Editing a minibinder against a CdiI immunity protein

The starting design is a 91-residue minibinder that rests mainly by its third helix against a CdiI immunity protein domain-containing protein from Actinomycetes.

Target sequence: MANIDSDGQLVYLARAYFHQDYDLEAPTPIDVVHTFRDDEPPADVELLKEELRSVVASHPSEDELALLWLKEADAAYDPRDDGLTMTEWFRQMLGALSQATG

Starting binder sequence: SEANRVPVPPEVVEEILREMEEGLREARALAAEIGDPDDRAYLDSLLAKMEEYIEEIREPSRREVVRPYVRLFKVSAKFLRKFVAERKAQQ

Co-folded model of the target and the binder:
């Protein structure tokens, strides 16, 4: 099942936020996700959360998530370089987007 | 899906391009204040990226193409402005 929409928010996050210089935008990768949460319309944040929930609910393998994030979505950040599994990264992103900012 | 492939209206793209071209002109003016050759090389790389992003959306473009390039343009512009400000503080 194709779980990624090329015009969706996950691809947009990966391409526009996790670009080659993402580490200059924020202190940590999760802070880059916070930047998306803070800067993008709330409706788009909700759409991203829905996309992430759908991906996680499909119980993808580590290889499927890596392909989805690094190849299909073209993100420059590989969470495995920080010792995370891909599943842990996707759940961290969902968690970060679900936290109230105040 | 078919909805995701609808082109952005030409008048919307034209307005976006107009704003980006203005931003590029402002960025070039800021970069021109810096004389150090290594600093200028870096700034030229940011300007080249900004020009590339404009060209990527100049032709009929889908939302999936326009939206990321607009943000990437803004990122390069932000890095350029920050860099110039730091260098001018050292002049």
């Amino acid at each position: 099942m194709a779980n990624i929409d090329s015009d969706g928010q996950l691809v947009y996050l990966a391409r526009a936020y996790f670009h080659q210089d993402y580490d200059l935008e924020a202190p940590t990768p999760i802070d880059v996700v916070h930047t998306f949460r803070d800067d993008e319309p709330p409706a788009d944040v909700e759409l991203l959360k829905e996309e992430l929930r759908s991906v996680v609910a499909s119980h993808p393998s580590e290889d499927e998530l890596a392909l989805l994030w690094l190849k299909e979505a073209d993100a420059a950040y590989d969470p495995r370089d920080d010792g995370l599994t891909m599943t842990e990264w996707f759940r961290q992103m969902l968690g970060a987007l679900s936290q109230a900012t105040g | 899906s078919e909805a995701n492939r609808v082109p952005v209206p030409p008048e919307v793209v034209e307005e976006i391009l107009r704003e980006m071209e203005e931003g590029l002109r402002e960025a070039r003016a800021l970069a021109a204040e810096i004389g150090d050759p290594d600093d200028r090389a870096y700034l030229d790389s940011l300007l080249a990226k900004m020009e590339e992003y404009i060209e990527e959306i100049r032709e009929p473009s889908r939302r999936e193409v326009v939206r990321p390039y607009v943000r990437l343009f803004k990122v390069s512009a932000k890095f350029l402005r920050k860099f110039v400000a730091e260098r001018k503080a050292q002049q």

All structures and effects on binding here are computed predictions, not measurements.

On that helix, R67 forms salt bridges with target E40 and D44, hydrogen-bonds to target Q9 and leans on target Y12. Binder R71 hydrogen-bonds to the target's Y17 and A16 backbone and pairs with its E25. Binder P68, L72, V75 and F79 supply nonpolar contacts. Every edit is to the binder, and each mutant is compared with the baseline, the best design so far.

How does R67I+R71N affect recognition of the target? Predicted recognition suffers greatly. No reliable bound arrangement emerges. Neither replacement is charged, so losing the salt bridges to target E25, E40 and D44 is a likely cause, though the two edits cannot be separated.

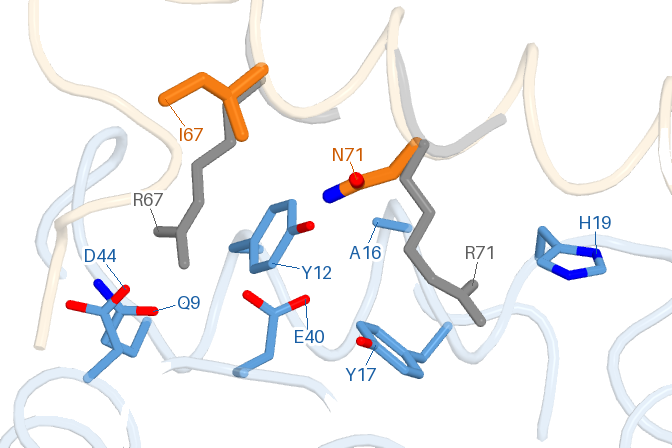
R67I+R71N overlaid on the baseline pose near target Y12, Y17, E40 and D44, with old side chains gray, new ones orange and target residues blue. Dashes in these pictures mark polar contacts in a single prediction; the text follows the consensus of the predictions, so the two can differ.

Is R67K+L72Y worth making? Probably not; binding is predicted to fall steeply, and the binder's placement becomes uncertain. Lysine keeps the charge facing target E40 and D44 but offers fewer hydrogen bonds, while tyrosine may crowd target A16 and H19, where leucine sat.

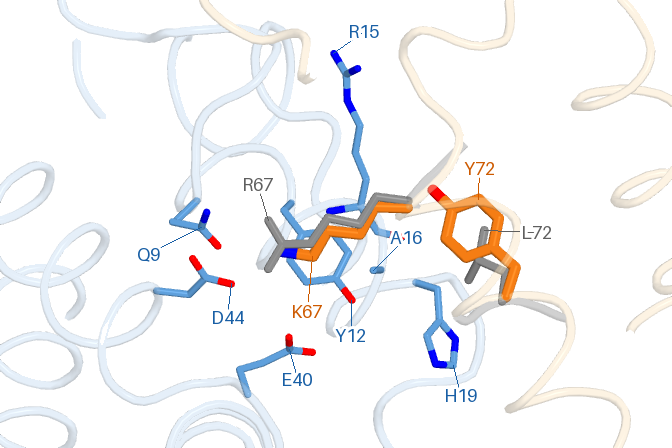
R67K+L72Y overlaid on the baseline pose near target A16, H19, E40 and D44.

Would you keep R67V+L72W or drop it? Drop it; modelled binding suffers badly, with no settled position on the target. Valine cannot replace arginine's salt bridges, and tryptophan may be too bulky for leucine's site.

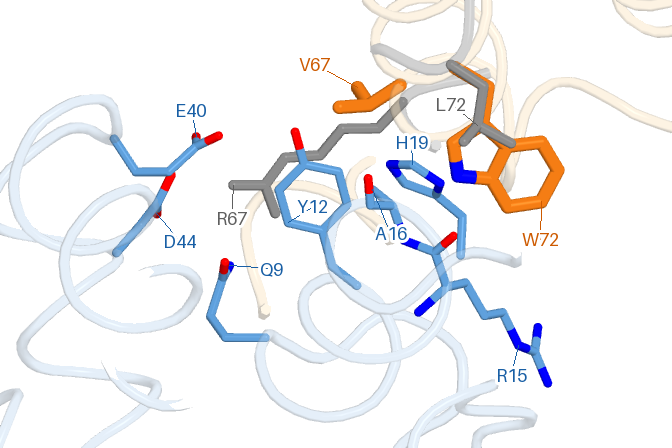
R67V+L72W overlaid on the baseline pose near target Y12, A16, H19 and E40.

Does L72M favour or disfavour binding? It strongly disfavours predicted binding. The mutant has no dependable placement, so the reason is an inference: branched leucine may fit against target A16 and H19 in a way that flexible methionine, though also nonpolar, cannot.

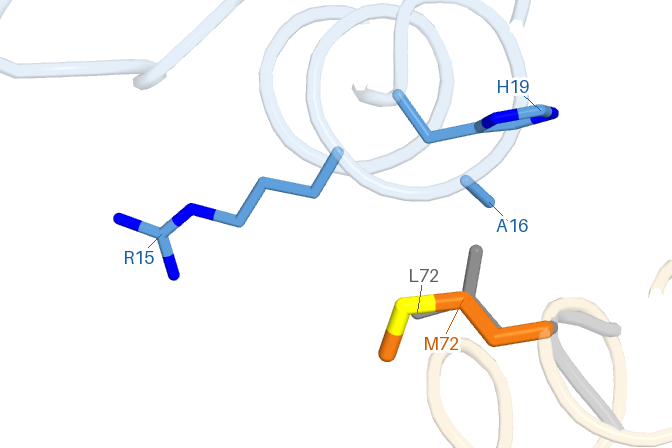
L72M beside target R15, A16 and H19.

Relative to the baseline, would V75Y be expected to raise or lower binding? Lower it, most likely by a lot. Valine touches target E25, whereas the mutant finds no clear seat. A large ring may not fit at this position.

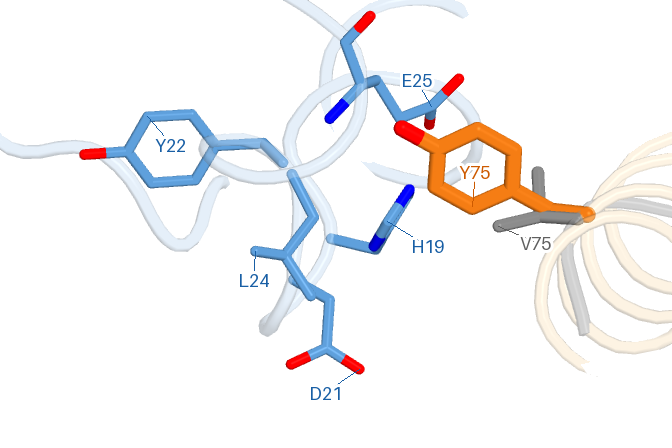
V75Y overlaid on the baseline pose near target H19, L24 and E25.

What does R67G+R71K do to recognition? It is predicted to suffer severely, and the complex is poorly defined. Glycine removes the side chain reaching target E40 and D44 and can loosen a helix. Lysine may fail to reproduce arginine's hydrogen bonds to target A16 and Y17.

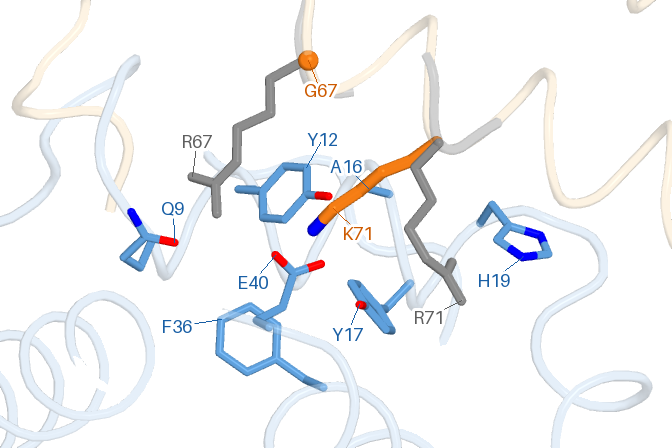
R67G+R71K overlaid on the baseline pose near target Q9, A16, Y17 and E40.

Would N4S+R67Y be worthwhile? Probably not; a large loss of binding is predicted, with no trustworthy pose. Serine shortens a loop residue that touched target D7, and tyrosine lacks the charge to pair with target E40 and D44. Either edit could contribute.

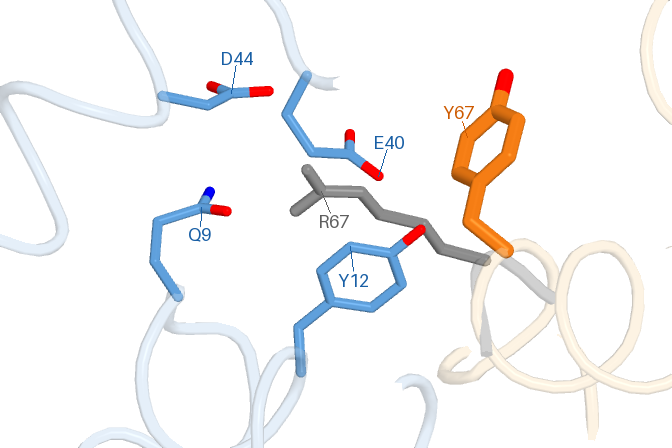
R67Y overlaid on the baseline pose near target Q9, Y12, E40 and D44.

Should R71H be kept or dropped? Drop it; computed binding falls sharply and the docking becomes uncertain. This single edit points to the importance of R71 itself. Histidine is shorter and mostly neutral, so it probably cannot link the target's A16 backbone, Y17 and E25.

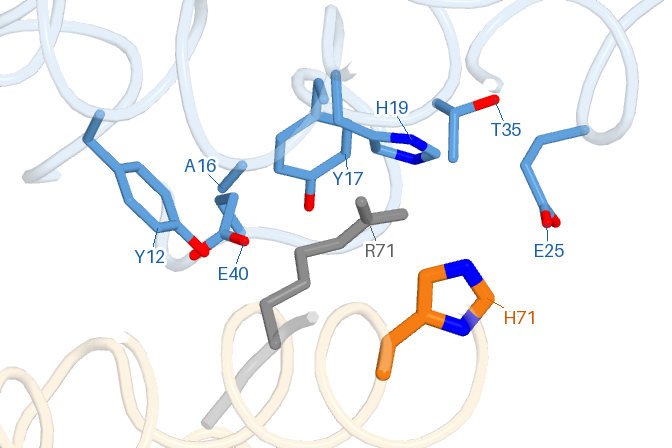
R71H beside target A16, Y17 and E25.

Is binding favoured or disfavoured by P68Y? It is favoured in the prediction. Proline lay against target Y12, while tyrosine lies against target R15 and A16. Binder R63 gains a salt bridge to target D44, while binder N4, K49 and E64 lose, respectively, a contact with target D7, a salt bridge to D21 and a hydrogen bond to S6. The new packing may help, as may removing a proline from the helix. This mutant becomes the baseline.

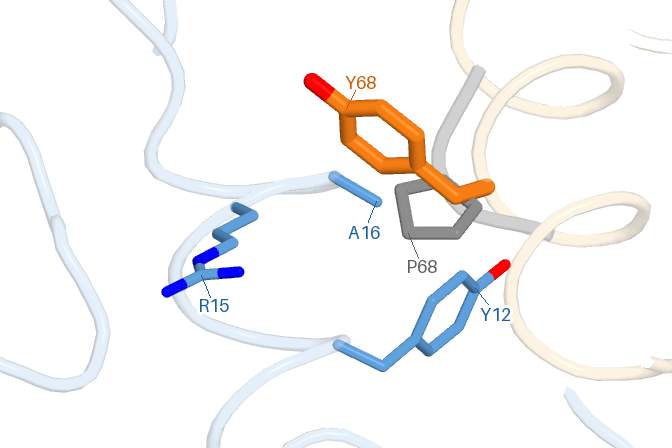
P68Y beside target Y12, R15 and A16.

Against this baseline, should F79R raise or lower binding? Lower it greatly, the prediction says. Phenylalanine covers target D21, L24 and E25. Arginine might seem suited to the two acids, yet the mutant cannot be placed reliably, suggesting that the ring's packing matters more than added charge.

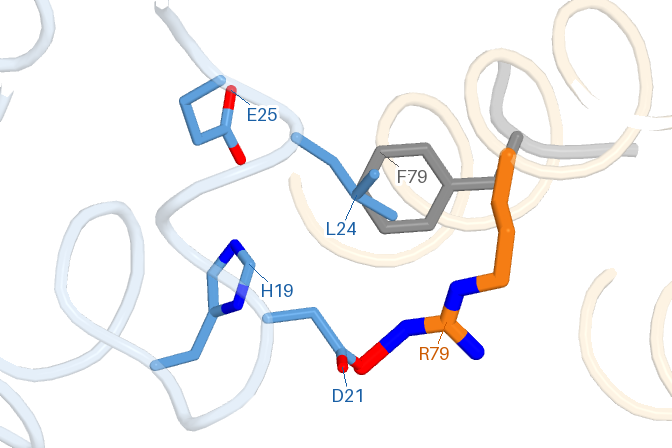
F79R beside target D21, L24 and E25.

How does recognition respond to V75I? Modelled recognition suffers heavily, and no convincing complex forms. Isoleucine adds just one carbon to the valine that touches target E25, and the contacts do not explain so large a loss.

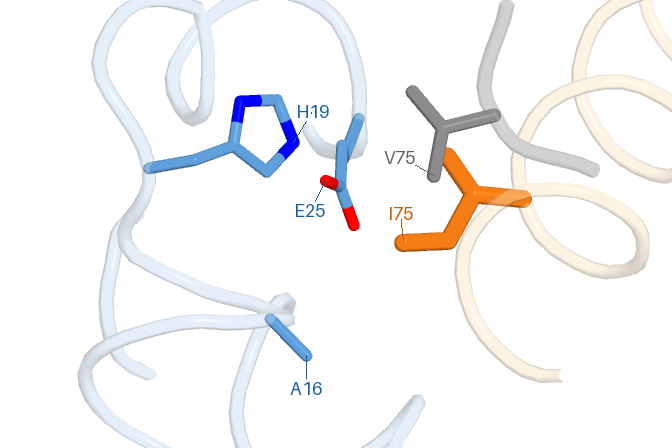
V75I beside target A16, H19 and E25.

Is Y68M+R71N worth a try? Probably not; binding is predicted to drop a long way, leaving the pose unresolved. Methionine replaces the ring against target R15 and A16, and asparagine lacks the reach and charge that served target Y17 and E25. The R71H result makes the lost arginine a suspect, without clearing methionine.

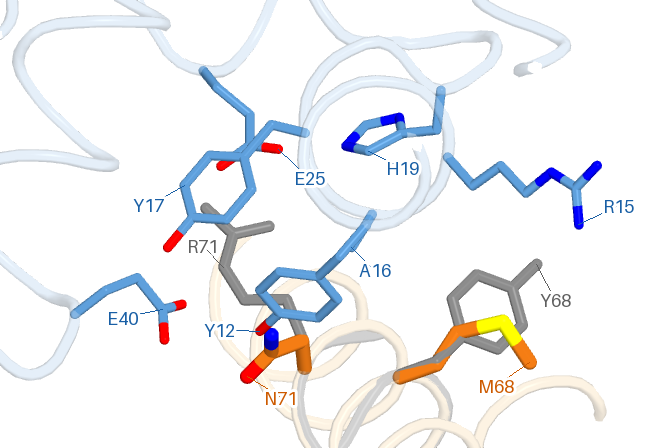
Y68M+R71N overlaid on the baseline pose near target R15, A16, Y17 and E25.

Would you retain R62T+R71I or discard it? Discard it; expected binding is far weaker, with no well-defined pose. Threonine gives up a loop salt bridge to target D7, and isoleucine's side chain can make none of the polar links to target A16, Y17 and E25.

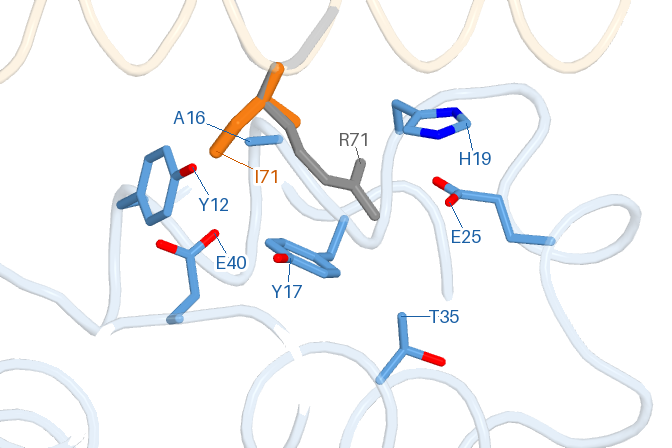
R71I overlaid on the baseline pose near target A16, Y17 and E25.

Does E64F+V75I work for or against binding? It strongly favours predicted binding. Binder E64 put a negative charge beside target D7. Phenylalanine keeps that contact and extends to target V11 and Y12, plausibly exchanging repulsion for nonpolar packing. Binder I75 touches target E25, as valine did. Elsewhere, binder N4 returns to target D7 and hydrogen-bonds to its backbone, and binder R5 pairs with target D5.

Because V75I alone fares badly on the same baseline, E64F appears to drive the gain, though it is never tested with valine at position 75. Both edits enter the baseline.

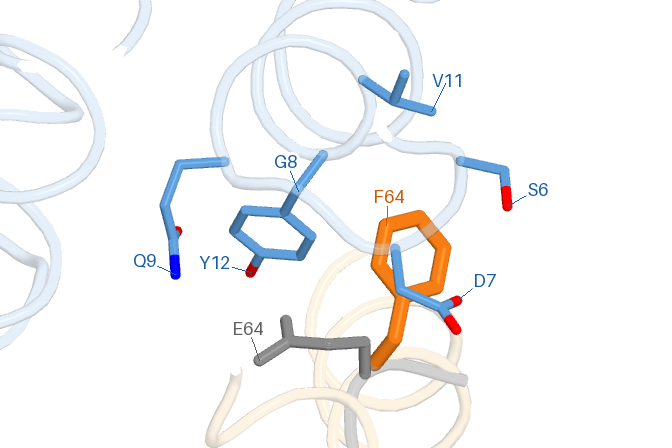
E64F beside target D7, V11 and Y12.

Compared with the baseline, would F79R+E86A be expected to raise or lower binding? Lower it, most likely by a wide margin. Arginine forms a salt bridge with target D21 and touches target L24, both residues that phenylalanine lay against. Binder position 86 makes no lasting contact before or after. Together with F79R alone, this suggests that a salt bridge is a poor substitute for the ring here.

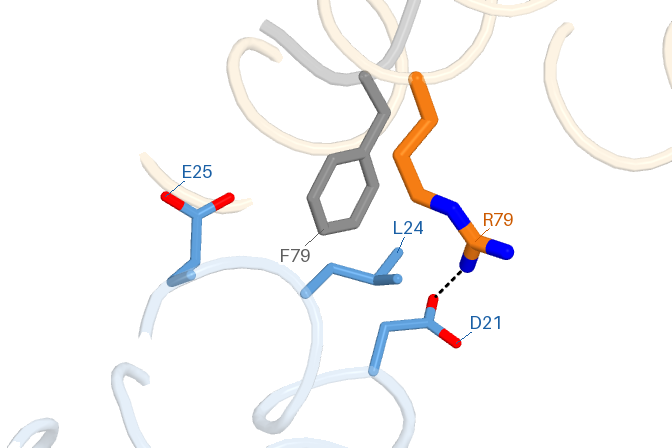
F79R beside target D21, L24 and E25.

What happens to recognition with R67F+R71I? It suffers greatly in the prediction, and the binder has no assured position. Two nonpolar side chains replace the partners of target E25, E40 and D44, a loss that the packing at binder F64 apparently cannot offset.

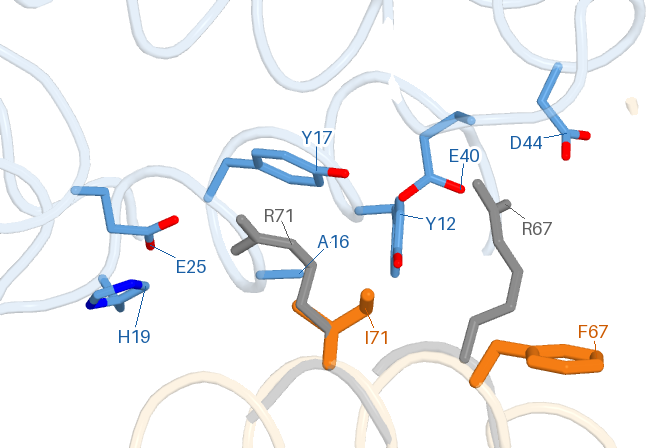
R67F+R71I overlaid on the baseline pose near target Y17, E25, E40 and D44.

Is Y68L+R81K worth making? Probably, yes; a gain in binding is predicted. Leucine keeps tyrosine's contacts with target R15 and A16 and adds target Y12. Binder L72 settles back against target A16 and H19, and binder K49 regains its salt bridge to target D21. Position 81 has no stable target contact with either side chain, so a better fit at 68 is plausible, but neither edit is tested alone. Both are carried forward.

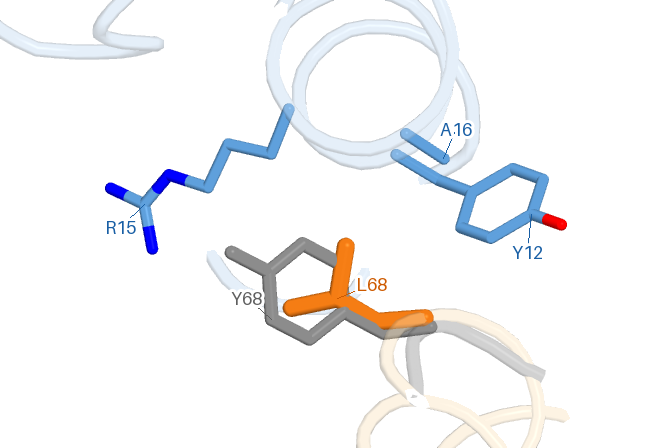
Y68L beside target Y12, R15 and A16.

The best design overall carries E64F+P68L+V75I+R81K relative to the start. It is predicted to bind far better, with a confidently modelled interface.

Final binder sequence: SEANRVPVPPEVVEEILREMEEGLREARALAAEIGDPDDRAYLDSLLAKMEEYIEEIREPSRRFVVRLYVRLFKISAKFLKKFVAERKAQQ

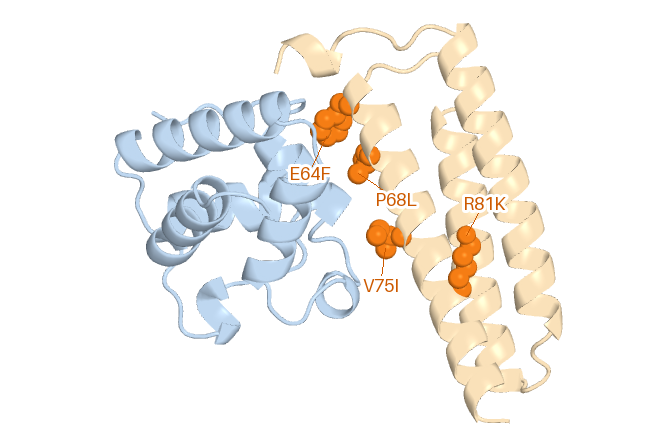
The whole final complex, with the target pale blue, the binder pale orange and side chains that differ from the start as orange spheres.

The predictions favour a binder helix that meets this target's acids with arginines and surrounds them with nonpolar packing. Binder R71 serves target A16, Y17 and E25. Binder R67 serves target Q9, E40 and D44, although it is only ever edited alongside another position. Binder R5, K49, R62 and R63 add further salt bridges. For packing, the predictions favour phenylalanine at 64 against target V11 and Y12, leucines at 68 and 72 around target A16, and phenylalanine at 79 against target L24. Position 75 takes a compact branched side chain, with isoleucine succeeding only in company with F64.

They weigh against replacing either central arginine, leaving an acid at 64 or proline at 68, putting methionine or large rings at 72 or tyrosine at 75, and trading the ring at 79 for arginine.